Designing a minibinder against a DUF4263 domain-containing protein

The target was a DUF4263 domain-containing protein from Gammaproteobacteria, or possibly one domain of it: MAIDDFKHILMFQSHETENVFHELIEKHPILLDVYGHCESKPKLRYPQGELSPIGKSYLEPDFIVSYSDQSYKLVELERASKNVVTRQGQPRAEVGQAIFQTAEWVHYIREHYGLIRSRYPGIHTKYKTSVIMSRSTQASFRGVTDMNRYKELVIQQFSIDEILTYDDLFDRACTAYTILTGLSPHRI

The starting binder was an 85-residue helical protein: MTKEEREAAALAEVDRQFDEGRGAFAERFSSHGLSPDDVRRARRNLVRHQQLLRSEIISAFRDGNDNAVDIILRVARQARKFISS

Predicted complex (target, then binder):
């Protein structure tokens, strides 16, 4: 069962690269979102002869989730083993790095919507950016008394719509199972 | 195909995905000892979710929104795969 596979990765493989989670979501895209179509590693190509401000010929979100109302969520995965917070209470550099990648996608959409309009109609006006990283542990959120309020500060300080841990995503996947079946995933 | 024929085909595809999902769900969990009450609850919830997607298909065709129809069909297939896993 996909929920059990996710739980196993959380318990025994959290020190691995984000690829273990990426591959699981590719196998079971609904783990990311029950109501949207999830596309893995779509390429957002720059026009012929043009590069991004840092020299890329294309951008590659880990996922784009498409909804029937022409809204979208663009998702970046980072390592589960990385801490979110420094000992001094600041976001770690890896948080900023992930958010910068989402900002590159937003900039691309604003400049080059015409290149992706047929694939993602409306994406230039109806999108959210999401980063999934780390675990909901004291180690990851060292010195933080309320992890959810800390994530709200990160969202407020940076131009990002959502930051989740892999534990948050697991909870969403369990909720999706219950929505579909009316059953707790722990009974299976 | 006419609009009506395309709509009927899209509704049939949603129905097929949930029929297959219910069958796979029942087969998997009868061998693991789910109670008859659990099986009945799961069937009711899957029917309810199927009806939601059917309603969205009908609305998408009313609005002439081919992209929404495609997304809803893809969502139905993802739900079946998840239920069957």
């Amino acid at each position: 069962m996909a929920i059990d596979d996710f739980k196993h990765i959380l318990m025994f493989q959290s020190h691995e690269t984000e690829n273990v989670f990426h591959e699981l979501i590719e196998k079971h895209p609904i783990l990311l979102d029950v109501y949207g179509h999830c596309e893995s590693k779509p390429k957002l190509r720059y026009p012929q002869g043009e590069l991004s401000p840092i020299g890329k010929s294309y951008l590659e979100p880990d996922f784009i989730v498409s909804y029937s109302d022409q809204s979208y969520k663009l998702v970046e995965l980072e390592r589960a083993s990385k801490n979110v917070v420094t000992r001094q209470g600041q976001p770690r550099a890896e948080v900023g790095q992930a958010i910068f990648q989402t900002a590159e996608w937003v900039h691309y959409i604003r400049e080059h919507y015409g290149l992706i309009r047929s694939r993602y109609p409306g994406i230039h006006t109806k999108y959210k950016t999401s980063v999934i990283m780390s675990r909901s542990t004291q180690a990851s959120f060292r010195g933080v008394t309320d992890m959810n309020r800390y994530k709200e500060l990160v969202i407020q300080q940076f131009s990002i719509d959502e930051i989740l841990t892999y534990d948050d995503l697991f909870d969403r996947a369990c909720t999706a199972y219950t929505i579909l079946t009316g059953l707790s995933p722990h009974r299976i | 195909m006419t609009k009506e024929e395309r709509e009927a085909a899209a509704l049939a595809e949603v129905d097929r995905q949930f029929d297959e999902g219910r069958g796979a769900f029942a087969e998997r969990f009868s061998s693991h000892g789910l109670s008859p009450d659990d099986v009945r609850r799961a069937r009711r919830n899957l029917v309810r979710h199927q009806q939601l997607l059917r309603s969205e298909i009908i609305s998408a065709f009313r609005d002439g929104n081919d992209n929404a129809v495609d997304i809803i069909l893809r969502v139905a297939r993802q739900a079946r795969k998840f239920i069957s896993s």

The site included a largely nonpolar patch (target I3, I30, Y177 and L180), a neighbouring loop and strands (Y35 to H37, S66 to S68), and the target's tail beyond T181. The binder's third helix lay along the patch and strands, while its first two helices met the tail. All structures and effects described here were computed, with each design judged at its predicted interface, and none was measured. Each mutant was built on the best design so far, called the parent sequence.

1. With R74->Q, the binder likely ranked above the parent sequence. Both arginine and glutamine at this third-helix position rested against target H37, so the change kept the contact while removing a positive charge. A shorter, neutral side chain may suit the histidine better, although the contacts alone did not explain the gain. The change was kept.

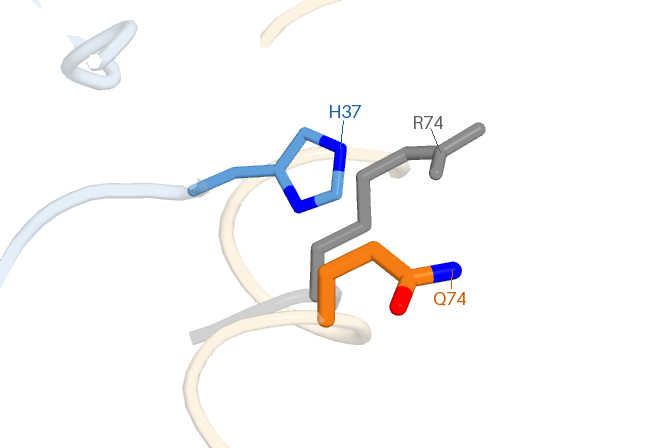
R74->Q beside target H37, with the old side chain gray, the new one orange and target residues blue, as in the other close-ups. In every panel, a dashed line is a polar contact in that particular model; the text follows the consensus of the predictions, so the two can differ.

2. Swapping in I71->H and A79->W left a weaker predicted binder. In the third helix, H71 gave up isoleucine's contact with target S66 and hydrogen-bonded to the backbone of target Y35. W79 reached beyond target L180 to I30, V34 and Y35, also making a backbone hydrogen bond. However, binder L46, A68 and I72 all lost contacts, suggesting that the new rings disturbed the surrounding fit. Neither change was retained.

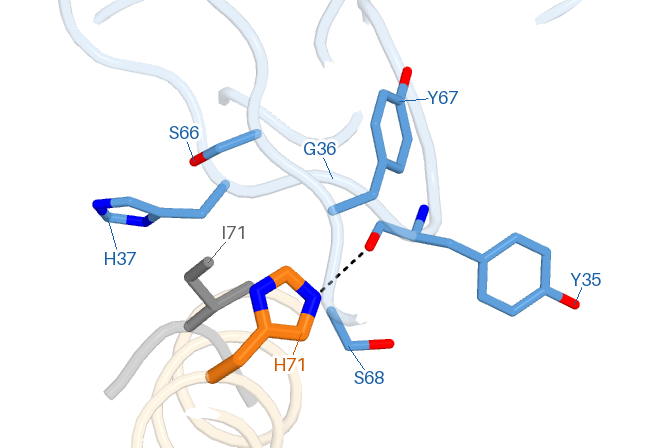
I71->H with target Y35 to H37 and S66 to S68.

3. For A79->I alone, the prediction was improved binding. Like alanine, isoleucine touched target L180, but its branched hydrocarbon probably covered that leucine more fully. Elsewhere, binder H49 gained a hydrogen bond to target Y35, and binder A42 formed one, backbone to backbone, with target T181. I79 joined the parent sequence.

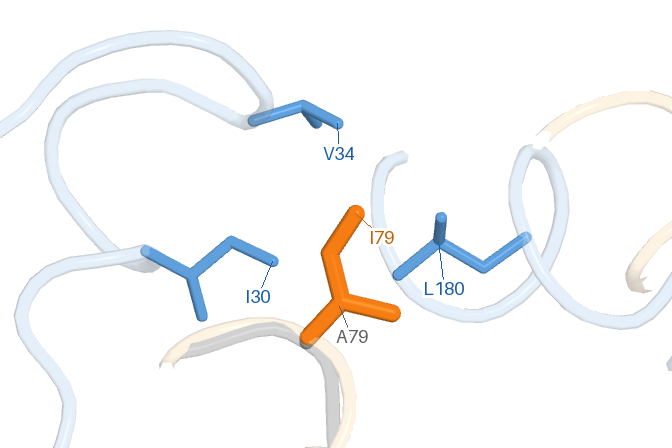
A79->I among target I30, V34 and L180.

4. When R28->L, H32->N and F82->A were combined, predicted binding went down sharply. The two first-helix changes removed contacts with target M1 and I188. In the third helix, F82 had nestled among target A2, I3, I30, A176, Y177 and L180, whereas alanine reached only I30. Emptying this nonpolar pocket was the likeliest cause, though it was not tested alone. The mutant was discarded.

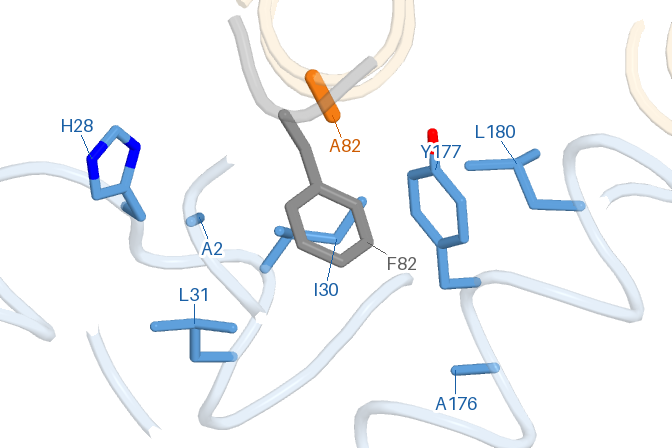
F82->A in the pocket around target A2, I30, Y177 and L180.

5. The computed verdict on F25->N with Q78->Y was neutral. In the first helix, asparagine lost the phenylalanine's contacts with target T181 and L183. In the third, Y78 stayed against target P29 and replaced a hydrogen bond to the G36 backbone with bonds to target H37 and the C38 backbone. The effects may have cancelled, or both may have been small. The parent sequence stood.

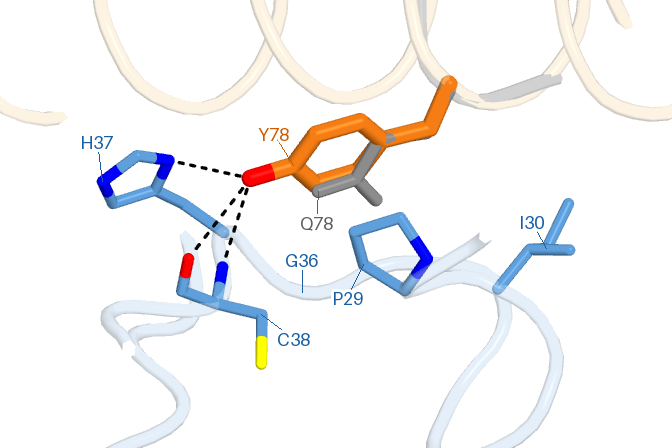
Q78->Y near target P29, G36, H37 and C38.

6. Under R28->Y, N45->G and I79->A, predicted affinity went down. Y28 still touched target M1. In the second helix, N45 had rested on target T181, but glycine only grazed that stretch, and glycine also tends to destabilize helices. A79 still met target L180 but undid an earlier gain, so it plausibly shared the blame. None was kept.

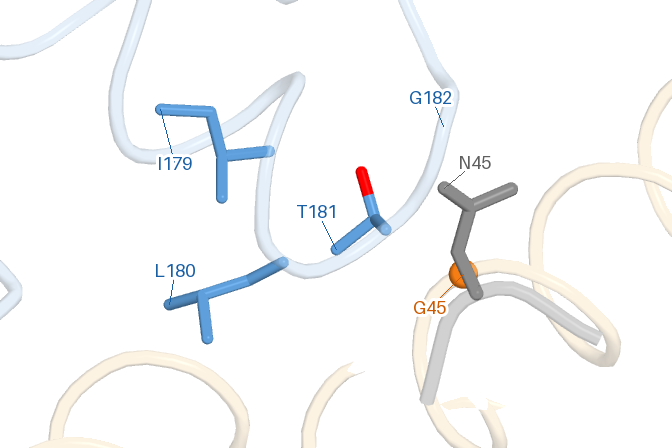
N45->G beside target I179 to G182.

7. With H49->F, Q78->N and K81->H, the mutant likely ranked alongside the parent sequence. In the second helix, F49 preserved contacts with target Y35, I179 and L180, but could not hydrogen-bond to Y35. N78 remained on target P29 without the bond to G36, and position 81 only brushed target H28 either way. Those two hydrogen bonds appeared dispensable in this combination, and the parent sequence was unchanged.

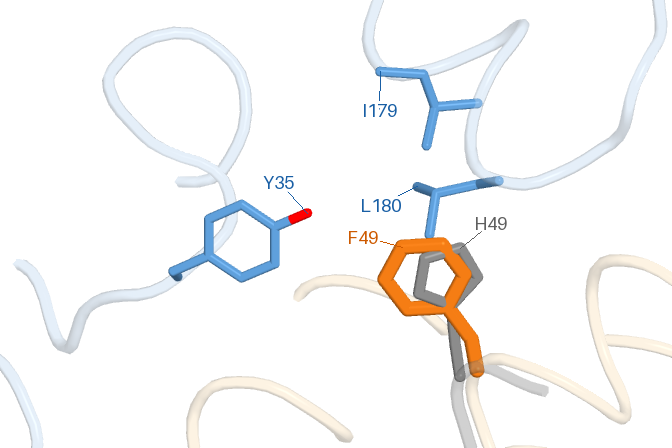
H49->F against target Y35, I179 and L180.

8. Introducing H49->N and N67->H gave a stronger predicted binder. N49 kept the hydrogen bond to target Y35 and added one to the I179 backbone, a natural role for a small amide at the end of a target helix. Early in the binder's third helix, N67 had scarcely reached the target. Histidine there touched target S68, Q70, Y72 and P121 and hydrogen-bonded to the backbone of target Y67. Either change could have helped, and both were carried forward.

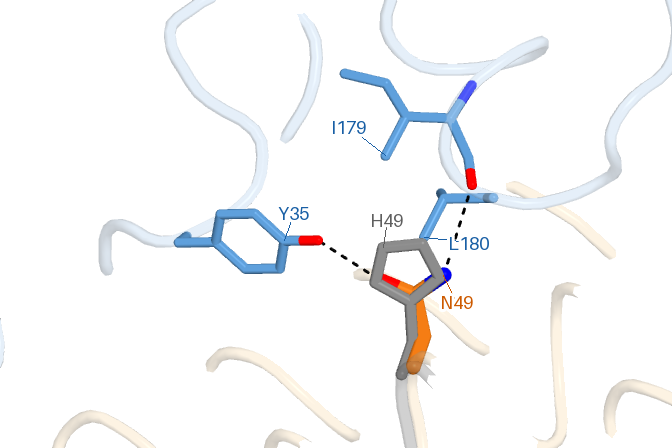
H49->N with target Y35, I179 and L180.

9. Modelling F25->H indicated essentially unaltered binding. Phenylalanine had touched target Y177, T181 and L183. Histidine retained the T181 contact and hydrogen-bonded to Y177, apparently an even exchange of nonpolar surface for a polar interaction. The parent sequence kept F25.

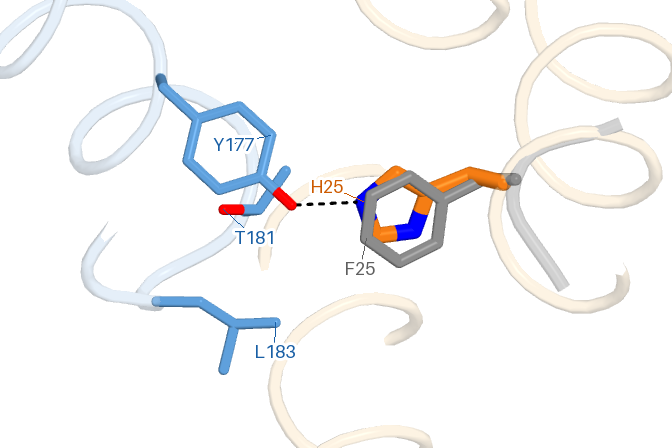
F25->H beside target Y177, T181 and L183.

10. After N45->T, Q74->H and F82->P, predicted binding fell steeply. The mutant could not be placed reliably on the target, so its contacts were unknown. The replaced residues had engaged target T181 and G182, H37, and the nonpolar pocket, respectively. Proline both removed the pocket-filling ring and was liable to distort the helix, making it the chief suspect. All three were dropped.

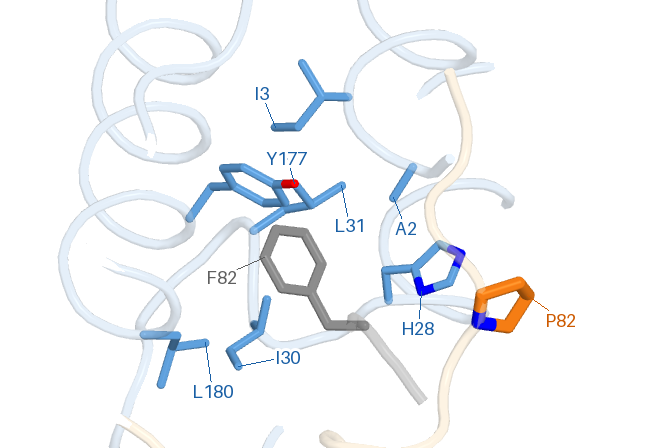
F82->P, laid onto the earlier design's pose, near target I3, I30, Y177 and L180.

11. For L34->M, I71->L and F82->Y, the computed verdict was a loss. M34, in a binder loop, made fuller contact with target L183, while L71 lost touch with target S68. Y82 stayed in the pocket and hydrogen-bonded to the backbone of target A173, but binder H67 lost its own backbone bond. Burying a hydroxyl or reshaping position 71 may have cost more than the new bond returned. The mutant was set aside.

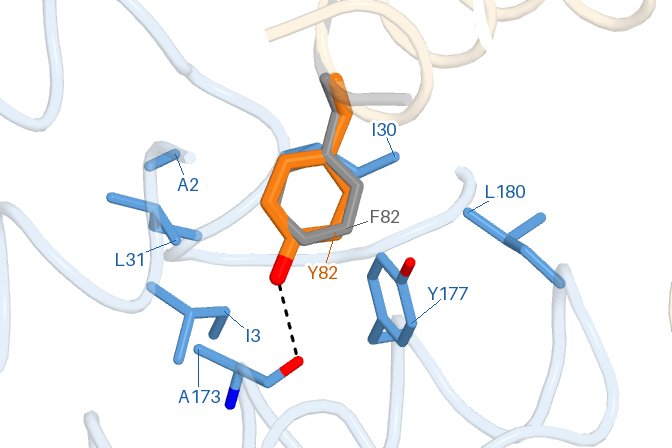
F82->Y among target I30, L31, A173, Y177 and L180.

12. Under R28->L, L52->F and H67->P, expected affinity declined. Position 28 had no lasting target contact before or after, and position 52 met target Y35 with either side chain. Proline, however, lost all of histidine's interactions with target Y67, S68, Q70, Y72 and P121. That loss probably outweighed new hydrogen bonds from binder E56 and N65 to target S68. The parent sequence was retained.

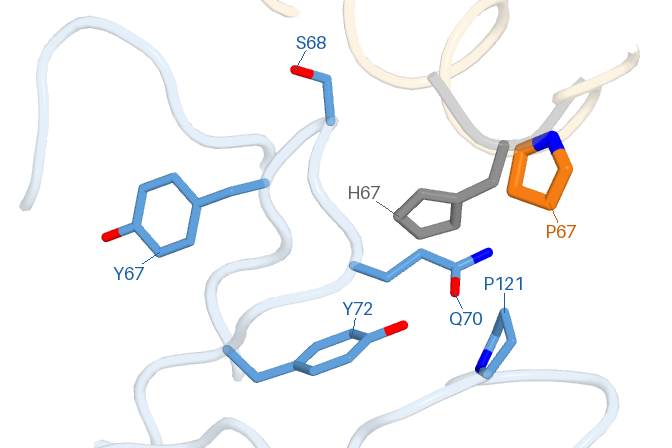
H67->P facing target Y67, S68, Q70, Y72 and P121.

13. With A68->R, the binder likely ranked below the parent sequence. Arginine kept alanine's contact with target S68 and added a hydrogen bond to its backbone. Yet the adjacent binder H67 lost its bond to target Y67 and its contacts with S68 and Q70. The long side chain seemed to gain its hold at its neighbour's expense, and A68 remained.

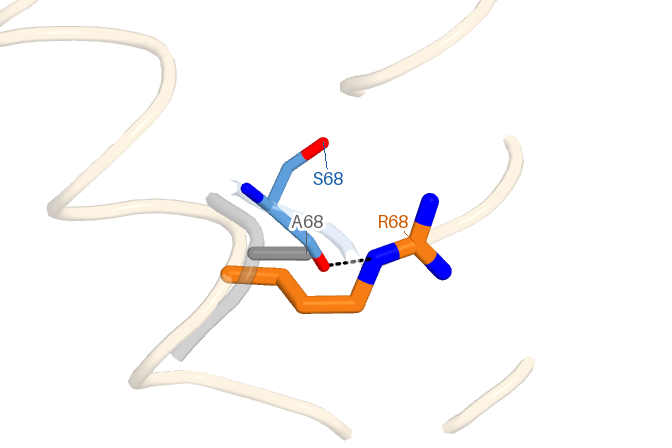
A68->R beside target S68.

14. Swapping in F25->H, F29->L and V75->R produced a stronger predicted binder. H25 again hydrogen-bonded to target Y177. In the first helix, F29 had only skimmed target M1 and Y177, whereas leucine settled against the nonpolar L183 and I188 of the tail. In the third, R75 lay on target Y35 and G36, as valine had. Because F25->H alone had been neutral, the gain probably involved L29, R75 or the combination. All three were kept.

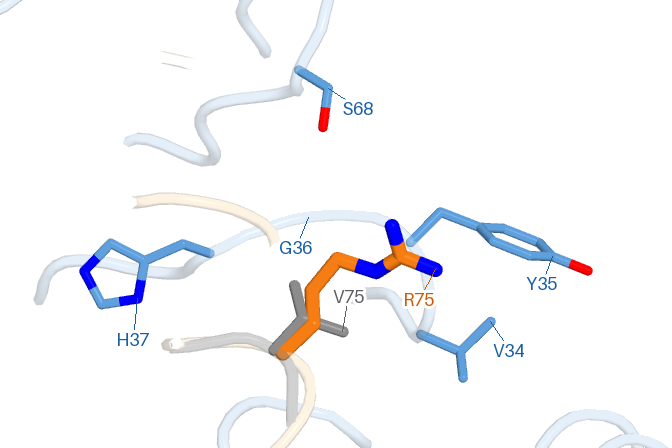
V75->R alongside target V34 to H37 and S68.

15. The prediction for H32->R was about the same binding. At the end of the first helix, histidine had hardly touched target I188. Arginine hydrogen-bonded to that residue's backbone and formed a salt bridge with target D4. Such peripheral interactions compete with water, which may explain why they brought no clear benefit. The change was not adopted.

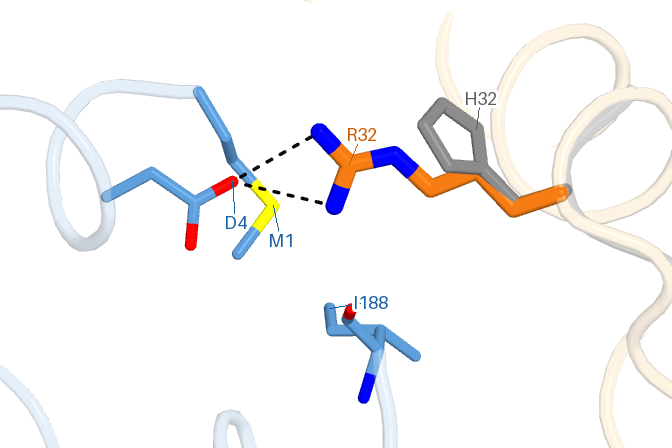
H32->R near target M1, D4 and I188.

16. With A42->G, I71->V and Q78->A together, predicted binding went up. G42, in the second helix, loosened its contact with target L183. V71 kept target H37, S66 and Y67 but released S68. A78 gave up a hydrogen bond to target H37 and touched I30 as well as P29. Meanwhile, binder N65 and R75 gained hydrogen bonds to the backbones of target S68 and Y35. Smaller side chains may have let the helices seat more closely, though no single change could be credited. All three were retained.

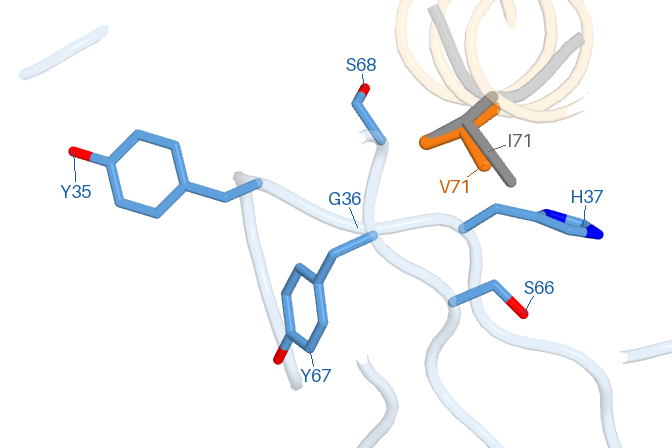
I71->V against target H37, S66, Y67 and S68.

This last mutant was the best design overall, with a confidently predicted interface and far better predicted binding than the start: MTKEEREAAALAEVDRQFDEGRGAHAERLSSHGLSPDDVRRGRRNLVRNQQLLRSEIISAFRDGNDHAVDVILQRARAIRKFISS

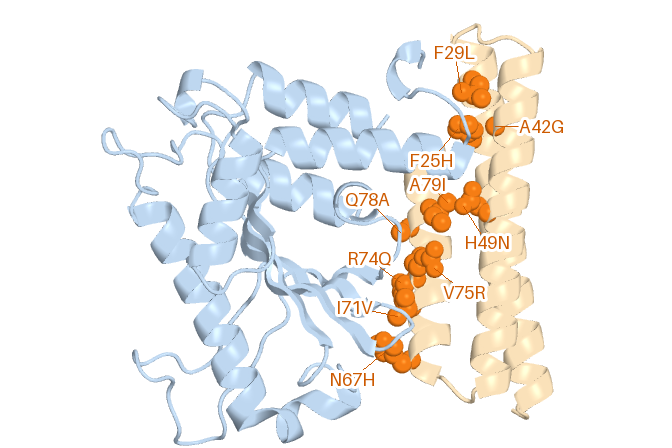
The final complex, with the target pale blue, the binder pale orange and side chains that differ from the start as orange spheres.

Against this target, the predictions favored a nonpolar core: phenylalanine at binder position 82, among target I3, I30, Y177 and L180, supported by isoleucine at 79. At the target's strands they favored histidine at binder position 67, alanine at 68 and neutral glutamine at 74. The best combination also had compact valine and alanine at binder positions 71 and 78, leucine at 29 against the target's tail, and N45, N49 and R75 hydrogen-bonding to the target's backbone, although these were never tested singly.

The predictions disfavored arginine at binder position 68, and mutants that replaced F82, put proline at 67 or tryptophan at 79, or changed N45, though these came with other changes. Extra hydrogen bonds at binder positions 25 and 32 made little difference by themselves. A new contact appeared most useful when the neighbouring residues could keep theirs.